A binder at this site on the NlpC/P60 domain-containing protein has to reconcile several kinds of chemistry. Flexible lysines and arginines lie among hydrophobic side chains, while nearby loops present glutamates and backbone groups available for hydrogen bonding. The binder is an antibody Fv, numbered sequentially along each chain. Its structures are computed, as is every verdict on whether a substitution strengthens, weakens or maintains binding; nothing here is measured.

Target sequence: MLRKTIILLLFFAITACGPGKKRRTYSKTRTVTVEGSNTDTSPKPKSKKEGRKNAKANRIISTALTYSGTRYKYGGTTKKGMDCSGLVYVSLKENDIMFPRTSYQMALEGEKIQIARVEKGDLLFFKTSKTGKRINHVGLVVDVKGNDIKFIHATTSRGVLVSSLREGYWNSAFVKAMRIL

Starting design: VH: DVQLQESGPSLVKPSQTLSLTCSVTGDSVIPGAWSWIRKFPGNRLEYMGYVGDDDDRHYNPSLKSRISITRDTSKNQYYLDLNSVTTEDTATYYCANGGLKYWGQGTLVTVSA VL: DIVLTQSPATLSVTPGNSVSLSCRASQSIDEFLHWYQQKSHESPRLLIKYASTRLSGIPSRFRGRGRGTRFRLSINSVETEDFGMYFCQQGLTENYTFGGGTKLEIK

A model of the two together, with the target as the first chain:
């Protein structure tokens, strides 16, 4: 079955997952509620390796959050303007991780993660173009509480902000999650 | 770890379709995209293209009218079809993940009358 | 297509000595250059991504550098297991291309 995201590029993102948008179309992939997942409420790491991994994810997320409110600019990677993959690219690069510059190349990297297993630091990929067949948008997961997955991304209408995957627009545009850390 | 294994005929006649299967096994890593690469006699490597598990795909323009890369995720198998082969398509064919980190062992395909 | 030219085609070296392999791109590819090793009867092995980032498990004697159009792979104190083919690959565009390879062989 086709999992199509139907949307005018960023004019469609008129709401860009604004807080007022509550409607969502669920993905055919596992979008089920994750019971008992609350890695965000307390000290999480059980091992030194897992603790180091969480610390790296937190630094990358912290870097990305410093760009909140940055206006959209095609090809941009600075506080003067960013695009969606530019935000992810620079957040990783400032933490000594090189990564592809375009969202569709980014989607080639790492391990695919089922939606129920998404964690902070994972990347979410989207198709926001009605006529395009390829991934053209990416966001960085900053928080997971139950079934509410929040991600930071750059949008043309609102710049860099945190959105929820529960928002109908982003839920219907969602393609896959990838773990790169 | 991910294990990749190519399978298919080792000999194909000119003008036929070369069809290969990449079988993926392993207990933890699921790549989000699958690539095909070939190595010609003389050690020249050519990237052929990829398919994502969301059907996103890219084909090398030099092959675009002849190549099809498809998948059956229920079987963890990924396929290469190359139509209308000639002796110039004789090569060792590899499957790999999208990031070209995990490679199969390769399979030599000879195109000969 | 972005053409990668590797030189030399063959590099003969005595184990223990150091070598440097060259890869030149026909246009700037920024840092999007990757290095592979392929020994006889084996699949390519990714050594270095993004010009200089070694993958886990790759010995520190392998070092990559470069940006733009000129890239080098250095191997300090070559060991006998290092002999084989070395390829560079550009990852700037999704139509990846490879260099013609450098054969590293025992002198």
């Amino acid at each position: 079955m086709l999992r199509k995201t139907i949307i005018l590029l960023l004019f469609f993102a008129i709401t860009a997952c604004g807080p007022g948008k509550k409607r969502r179309t669920y993905s055919k992939t596992r979008t089920v509620t994750v019971e008992g997942s609350n890695t965000d409420t307390s000290p999480k790491p059980k091992s030194k390796k897992e603790g180091r991994k969480n610390a790296k994810a937190n630094r990358i997320i912290s870097t990305a959050l410093t760009y909140s409110g940055t206006r959209y600019k095609y090809g941009g990677t600075t506080k003067k303007g960013m695009d969606c993959s530019g935000l992810v690219y620079v957040s990783l690069k400032e933490n000594d991780i090189m990564f592809p510059r375009t969202s569709y190349q980014m989607a080639l990297e790492g391990e695919k993660i089922q939606i129920a297993r998404v964690e902070k630091g994972d990347l979410l990929f989207f198709k926001t173009s009605k006529t395009g067949k390829r991934i053209n948008h990416v966001g960085l997961v900053v928080d997971v509480k139950g079934n509410d997955i929040k991600f930071i991304h750059a949008t043309t209408s609102r710049g860099v902000l945190v959105s929820s995957l529960r928002e109908g627009y982003w839920n219907s545009a969602f393609v896959k999650a990838m773990r790169i850390l | 770890d991910v294990q990749l294994q190519e399978s298919g005929p080792s000999l194909v006649k000119p003008s036929q379709t070369l069809s290969l299967t990449c079988s993926v096994t392993g207990d933890s890593v699921i790549p989000g995209a699958w690539s095909w690469i070939r190595k010609f006699p003389g050690n020249r490597l050519e990237y052929m293209g990829y398919v994502g598990d969301d059907d996103d795909r890219h084909y090398n323009p030099s092959l675009k009218s002849r190549i099809s890369i498809t998948r059956d995720t229920s079987k963890n198998q990924y396929y290469l079809d190359l139509n209308s082969v000639t002796t110039e398509d004789t090569a060792t064919y590899y499957c790999a993940n999208g990031g070209l980190k995990y490679w199969g062992q390769g399979t030599l395909v000879t195109v000969s009358a | 297509d972005i053409v990668l030219t590797q030189s030399p085609a063959t590099l003969s070296v005595t184990p223990g000595n150091s070598v440097s392999l060259s890869c030149r791109a026909s246009q700037s590819i920024d840092e999007f250059l990757h290095w592979y090793q392929q020994k006889s009867h084996e699949s390519p092995r990714l050594l270095i991504k993004y010009a200089s980032t070694r993958l886990s498990g790759i010995p520190s004697r392998f070092r990559g550098r470069g940006r733009g159009t000129r890239f080098r792979l250095s191997i300090n104190s070559v060991e006998t297991e290092d002999f084989g083919m070395y390829f560079c690959q550009q990852g700037l565009t999704e139509n990846y291309t490879f260099g013609g390879g450098t054969k590293l062989e025992i002198k």

At the start, the light chain covers the target's M98, F99 and P100 loop. Aspartates in heavy CDR-H2 face target K112, K127 and R134, and the backbones of CDR-H1 and CDR-H3 hydrogen bond to target K112, K176 and L108. This design is the first template, the running best from which each variant is made and against which it is judged.

Changing F to Y at light position 32, in CDR-L1, gives a better predicted binder. The phenylalanine rests on target P100 alone, whereas the tyrosine lies against M98, F99 and P100 and hydrogen bonds to the F99 backbone. The added hydroxyl probably anchors the ring along this hydrophobic loop. The variant becomes the template.

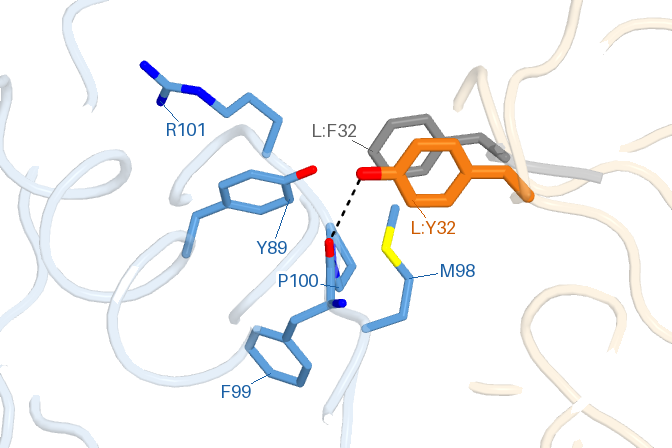
Light F to Y at position 32 beside target M98, F99 and P100, with the old side chain gray, the new one orange and target residues blue. Each close-up shows one of several predicted models, with close polar atoms joined by dashes; the text counts only contacts that most of the models share.

With D to I at heavy position 54, in CDR-H2, predicted affinity is higher. The aspartate forms salt bridges with target K127 and K176, makes a backbone hydrogen bond to K127, and touches I135 and V175. Isoleucine gives up the polar bonds and nestles among target K127, R134, I135 and V175, whose aliphatic portions plausibly suit a branched hydrocarbon. Heavy D53 takes over the pairing with target K176, while heavy D56 loses its bridge to target R134. I54 is carried forward.

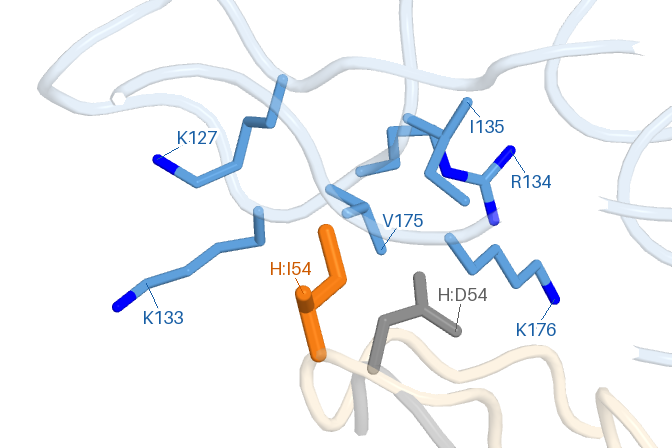
Heavy D to I at position 54 among target K127, R134, I135, V175 and K176.

The modelled interface deteriorates with I to Y at heavy position 54. Of the isoleucine's target neighbours, tyrosine keeps only V175, although heavy D56 recovers its salt bridge with target R134. The ring seems too large or too flat for a recess that both smaller residues occupy. The template retains I54.

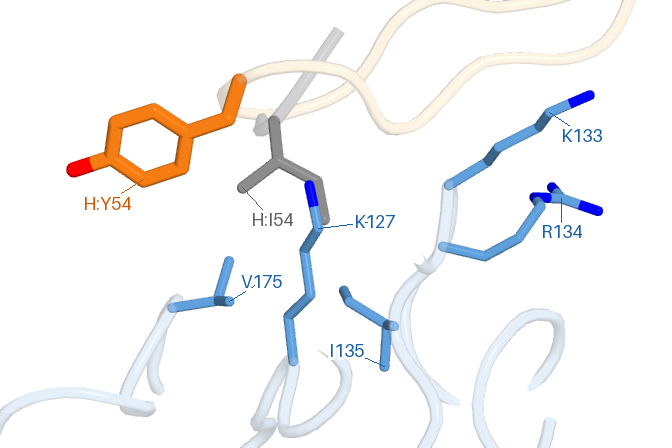
Heavy I to Y at position 54 near target K127, R134, I135 and V175.

Next door, D to E at heavy position 53 leaves predicted affinity about the same. The aspartate pairs with target K112 and K176; glutamate touches both but keeps only the K112 salt bridge, and heavy Y102 settles against target E111. A longer acid appears tolerable between these flexible lysines, but it is not adopted.

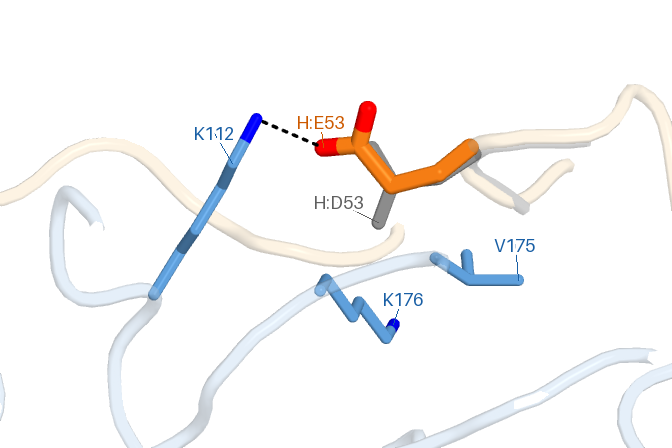
Heavy D to E at position 53 with target K112, V175 and K176.

D to Y at heavy position 53 makes a far poorer predicted binder. Tyrosine still lies against target K112 and K176, but both salt bridges are gone. Taken with the glutamate variant, this suggests that the position needs negative charge and that contact alone cannot replace it. D53 stays.

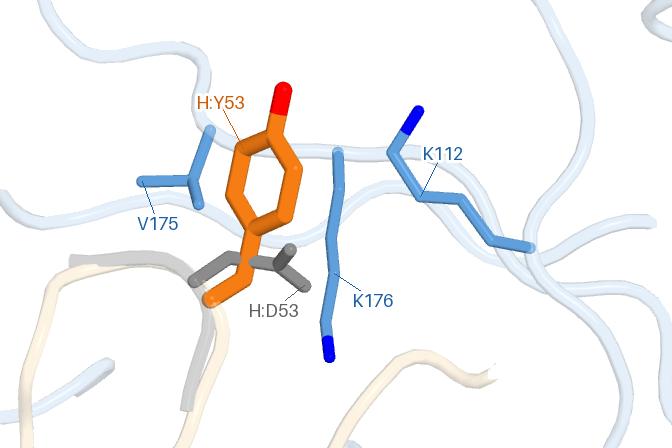
Heavy D to Y at position 53 with target K112, V175 and K176.

In CDR-L2, Y to I at light position 50 is far inferior by the score. Isoleucine touches the same target residues as tyrosine, M98 and F99, while light Y32 loses hold of M98. These modest changes do not fully explain so large a drop, though a broad ring may cover the loop and support its neighbour better than a branched chain can. The template keeps Y50.

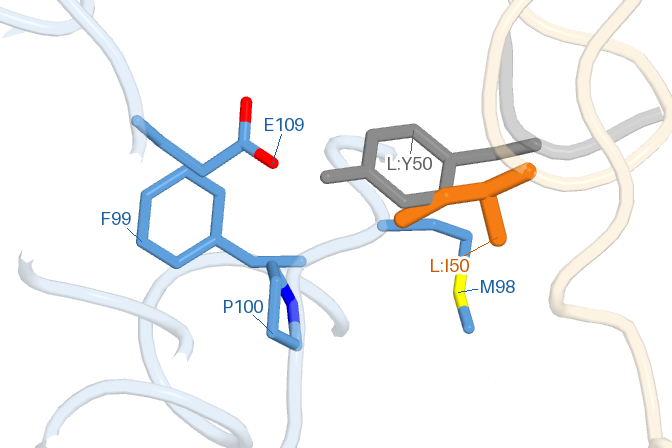
Light Y to I at position 50 beside target M98, F99, P100 and E109.

Predicted affinity is much lower after G to Q at heavy position 98, in CDR-H3. Glycine only grazes target L108; glutamine presses against it, and the pose shifts. Hydrogen bonds are lost from the heavy G32 backbone to target K176, from the heavy G99 backbone to target L108, and from heavy Y102 to target E111. The new side chain probably costs the close approach these bonds require, and it is discarded.

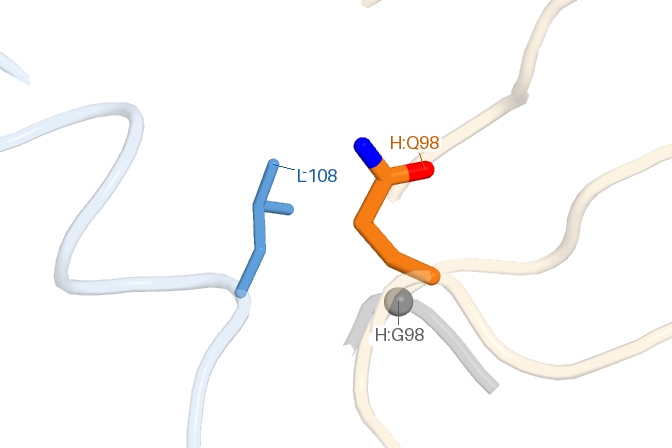
Heavy G to Q at position 98 next to target L108.

Combining G to Y at heavy position 99, Y to G at light position 32 and Y to N at light position 50 yields a much poorer predicted binder. The Fv adopts a different pose. Heavy position 99 exchanges its backbone bond to target L108 for contacts with target R71, R158 and G159. Both light positions leave the target's M98 loop: G32 has no lasting partner, and N50 merely brushes target S68 and G69. Several anchors vanish together, so no single substitution can be blamed, and none is kept.

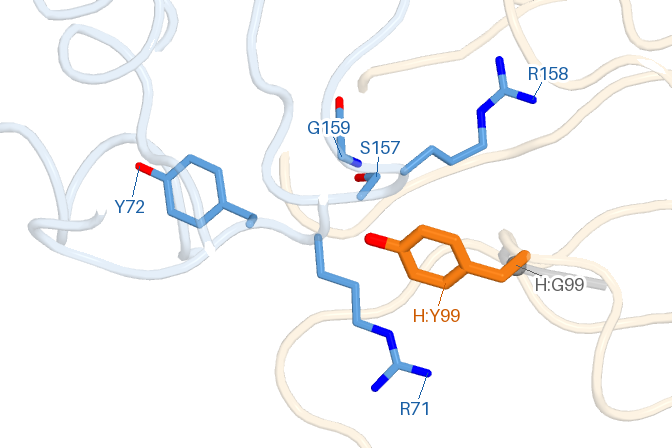
Heavy G to Y at position 99 near target R71, R158 and G159, with the old binder laid onto the new pose.

Y to W at light position 96, in CDR-L3, is about level by the score. Tyrosine skims target Q105 and L108, whereas the larger indole sits against L108. Heavy K101 and Y102 gain contacts with target E111, and light Y50 bonds to target E109, but the backbone bonds from heavy I30 to target K112 and from light G91 to target Q105 disappear. Gains and losses apparently cancel, and the template is unchanged.

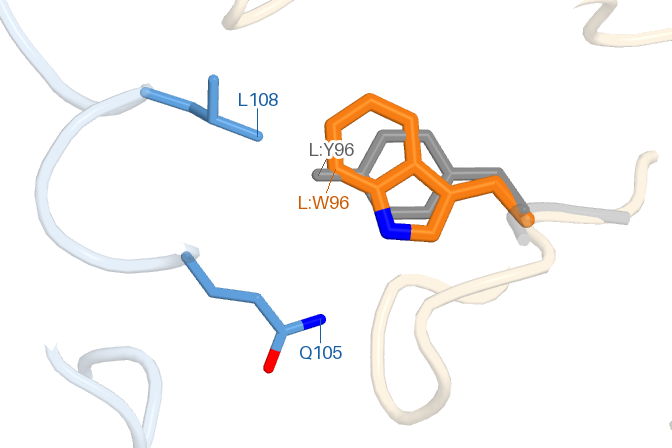
Light Y to W at position 96 beside target Q105 and L108.

Together, Y to L at heavy position 50, E to Y at light position 31 and Y to V at light position 32 lower predicted affinity. Heavy L50 gives up the tyrosine's contact with target L108 and scarcely reaches target Y104. Light Y31 touches target M98, as the glutamate does, but light V32 loses both the packing and the hydrogen bond on that loop. The backbone bonds to target K176 and Q105 also go. Losing Y32 is a plausible contributor, though it is not isolated here. The set is dropped.

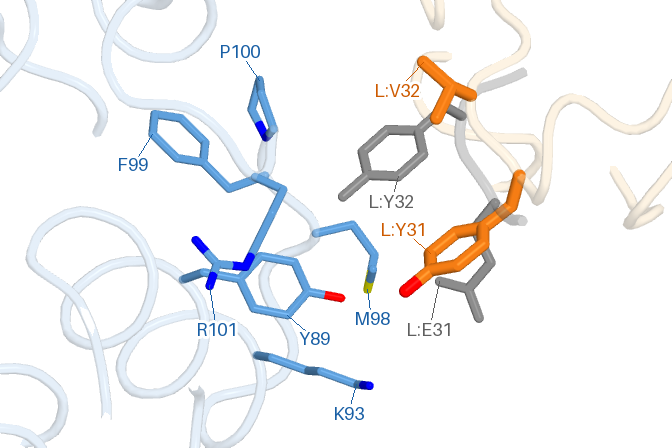
Light Y to V at position 32 and E to Y at position 31 near target M98, F99 and P100.

On its own, Y to N at light position 50 is inferior by the score. Asparagine touches target M98 and hydrogen bonds to its backbone, but loses F99. That bond may explain why it suffers less than isoleucine, yet neither seems to replace the aromatic surface. Y50 remains.

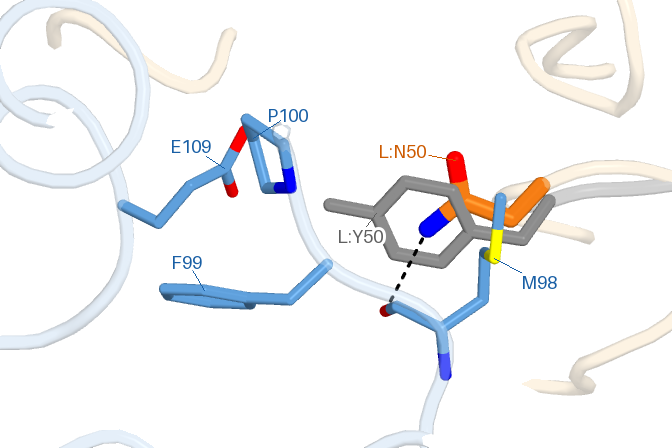
Light Y to N at position 50 beside target M98, F99, P100 and E109.

S to V at heavy position 28, in CDR-H1, has little effect on predicted binding. Neither residue holds a steady contact with the target, so the added hydrophobic surface presumably has nothing to bury against. The serine stays.

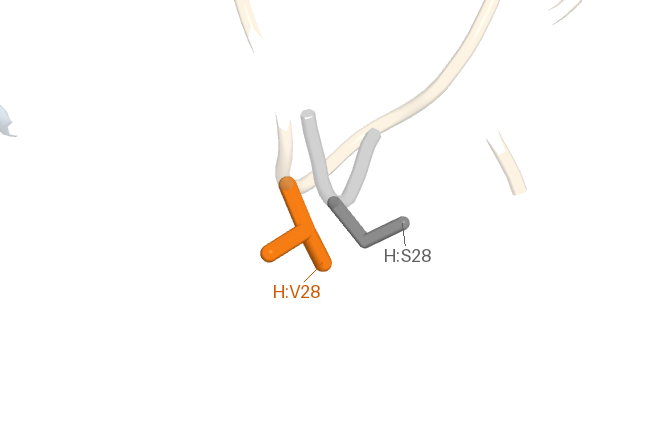
Heavy S to V at position 28, with no target residue close enough to draw.

The modelled interface improves with three heavy substitutions: I to K at position 30, W to V at position 34 and I to D at position 54. K30 preserves the backbone bond to target K112 but loses the isoleucine's packing there, and position 34 has no stable target contact before or after. D54 regains its salt bridges with target K127 and K176 and its backbone bond to K127, while heavy D53 releases K176. The contacts do not explain the gain, since aspartate alone fares worse than isoleucine in the earlier comparison. The CDR-H1 changes may act indirectly on loop shape, but no substitution can take individual credit. All three enter the template.

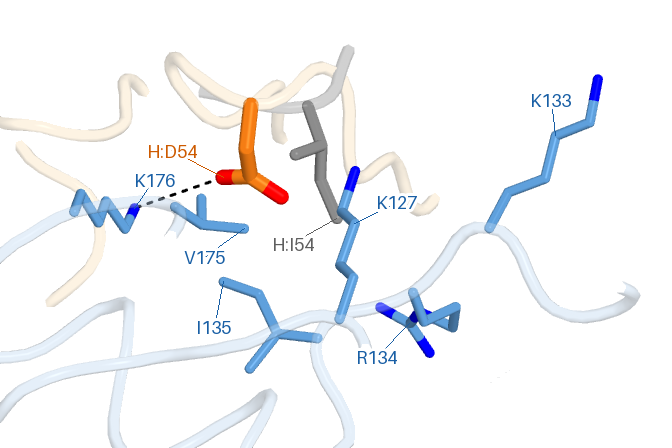
Heavy I to D at position 54 among target K127, R134, I135, V175 and K176.

G to D at heavy position 98 sharply lowers predicted affinity. Where glycine only brushes target L108, aspartate touches target G110 and bonds to its backbone, and the pose shifts. Heavy K30 loses its backbone bond to target K112, and heavy D54 its bridge to target K176. New bonds from heavy D53 to target K176 and from light Y50 to target E109 evidently do not compensate. As with glutamine, a side chain here seems to displace the Fv, so glycine is retained.

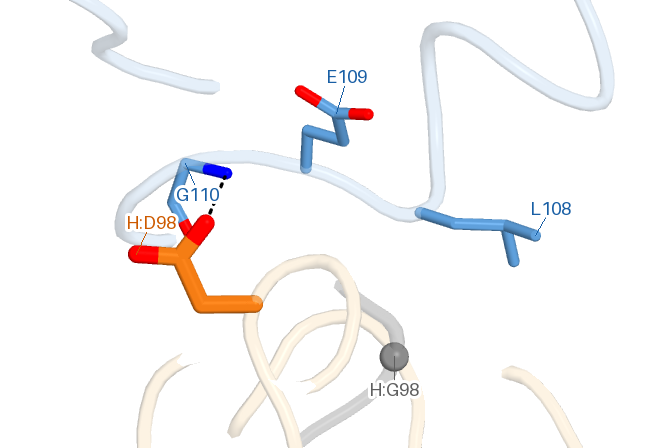
Heavy G to D at position 98 near target L108, E109 and G110, with the old binder laid onto the new pose.

The best design overall differs from the start by F to Y at light position 32, I to K at heavy position 30 and W to V at heavy position 34. It is a far better predicted binder, with a confidently modelled interface.

Final design: VH: DVQLQESGPSLVKPSQTLSLTCSVTGDSVKPGAVSWIRKFPGNRLEYMGYVGDDDDRHYNPSLKSRISITRDTSKNQYYLDLNSVTTEDTATYYCANGGLKYWGQGTLVTVSA VL: DIVLTQSPATLSVTPGNSVSLSCRASQSIDEYLHWYQQKSHESPRLLIKYASTRLSGIPSRFRGRGRGTRFRLSINSVETEDFGMYFCQQGLTENYTFGGGTKLEIK

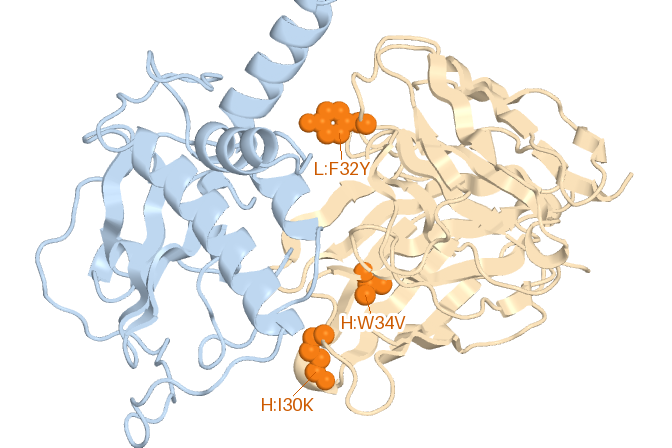
The whole final complex, with the target pale blue, the binder pale orange and the side chains that differ from the start as orange spheres.

For this target, the predictions favor tyrosines at light positions 32 and 50 over the target's M98 to P100 loop, with Y32 bonding to the F99 backbone. They favor an acid at heavy position 53 facing target K112, and a compact residue at heavy position 54: isoleucine for packing, or aspartate when accompanied by heavy K30 and V34. Glycine at heavy position 98 appears to protect the backbone bonds from heavy positions 30, 32 and 99 to target K112, K176 and L108. Heavy position 28 and light position 96 tolerate the substitutions tried, without predicted benefit. The changes to avoid are tyrosine at heavy position 53 or 54, removal of the light-chain rings at positions 32 and 50, and added bulk at heavy position 98, even when it brings a new contact.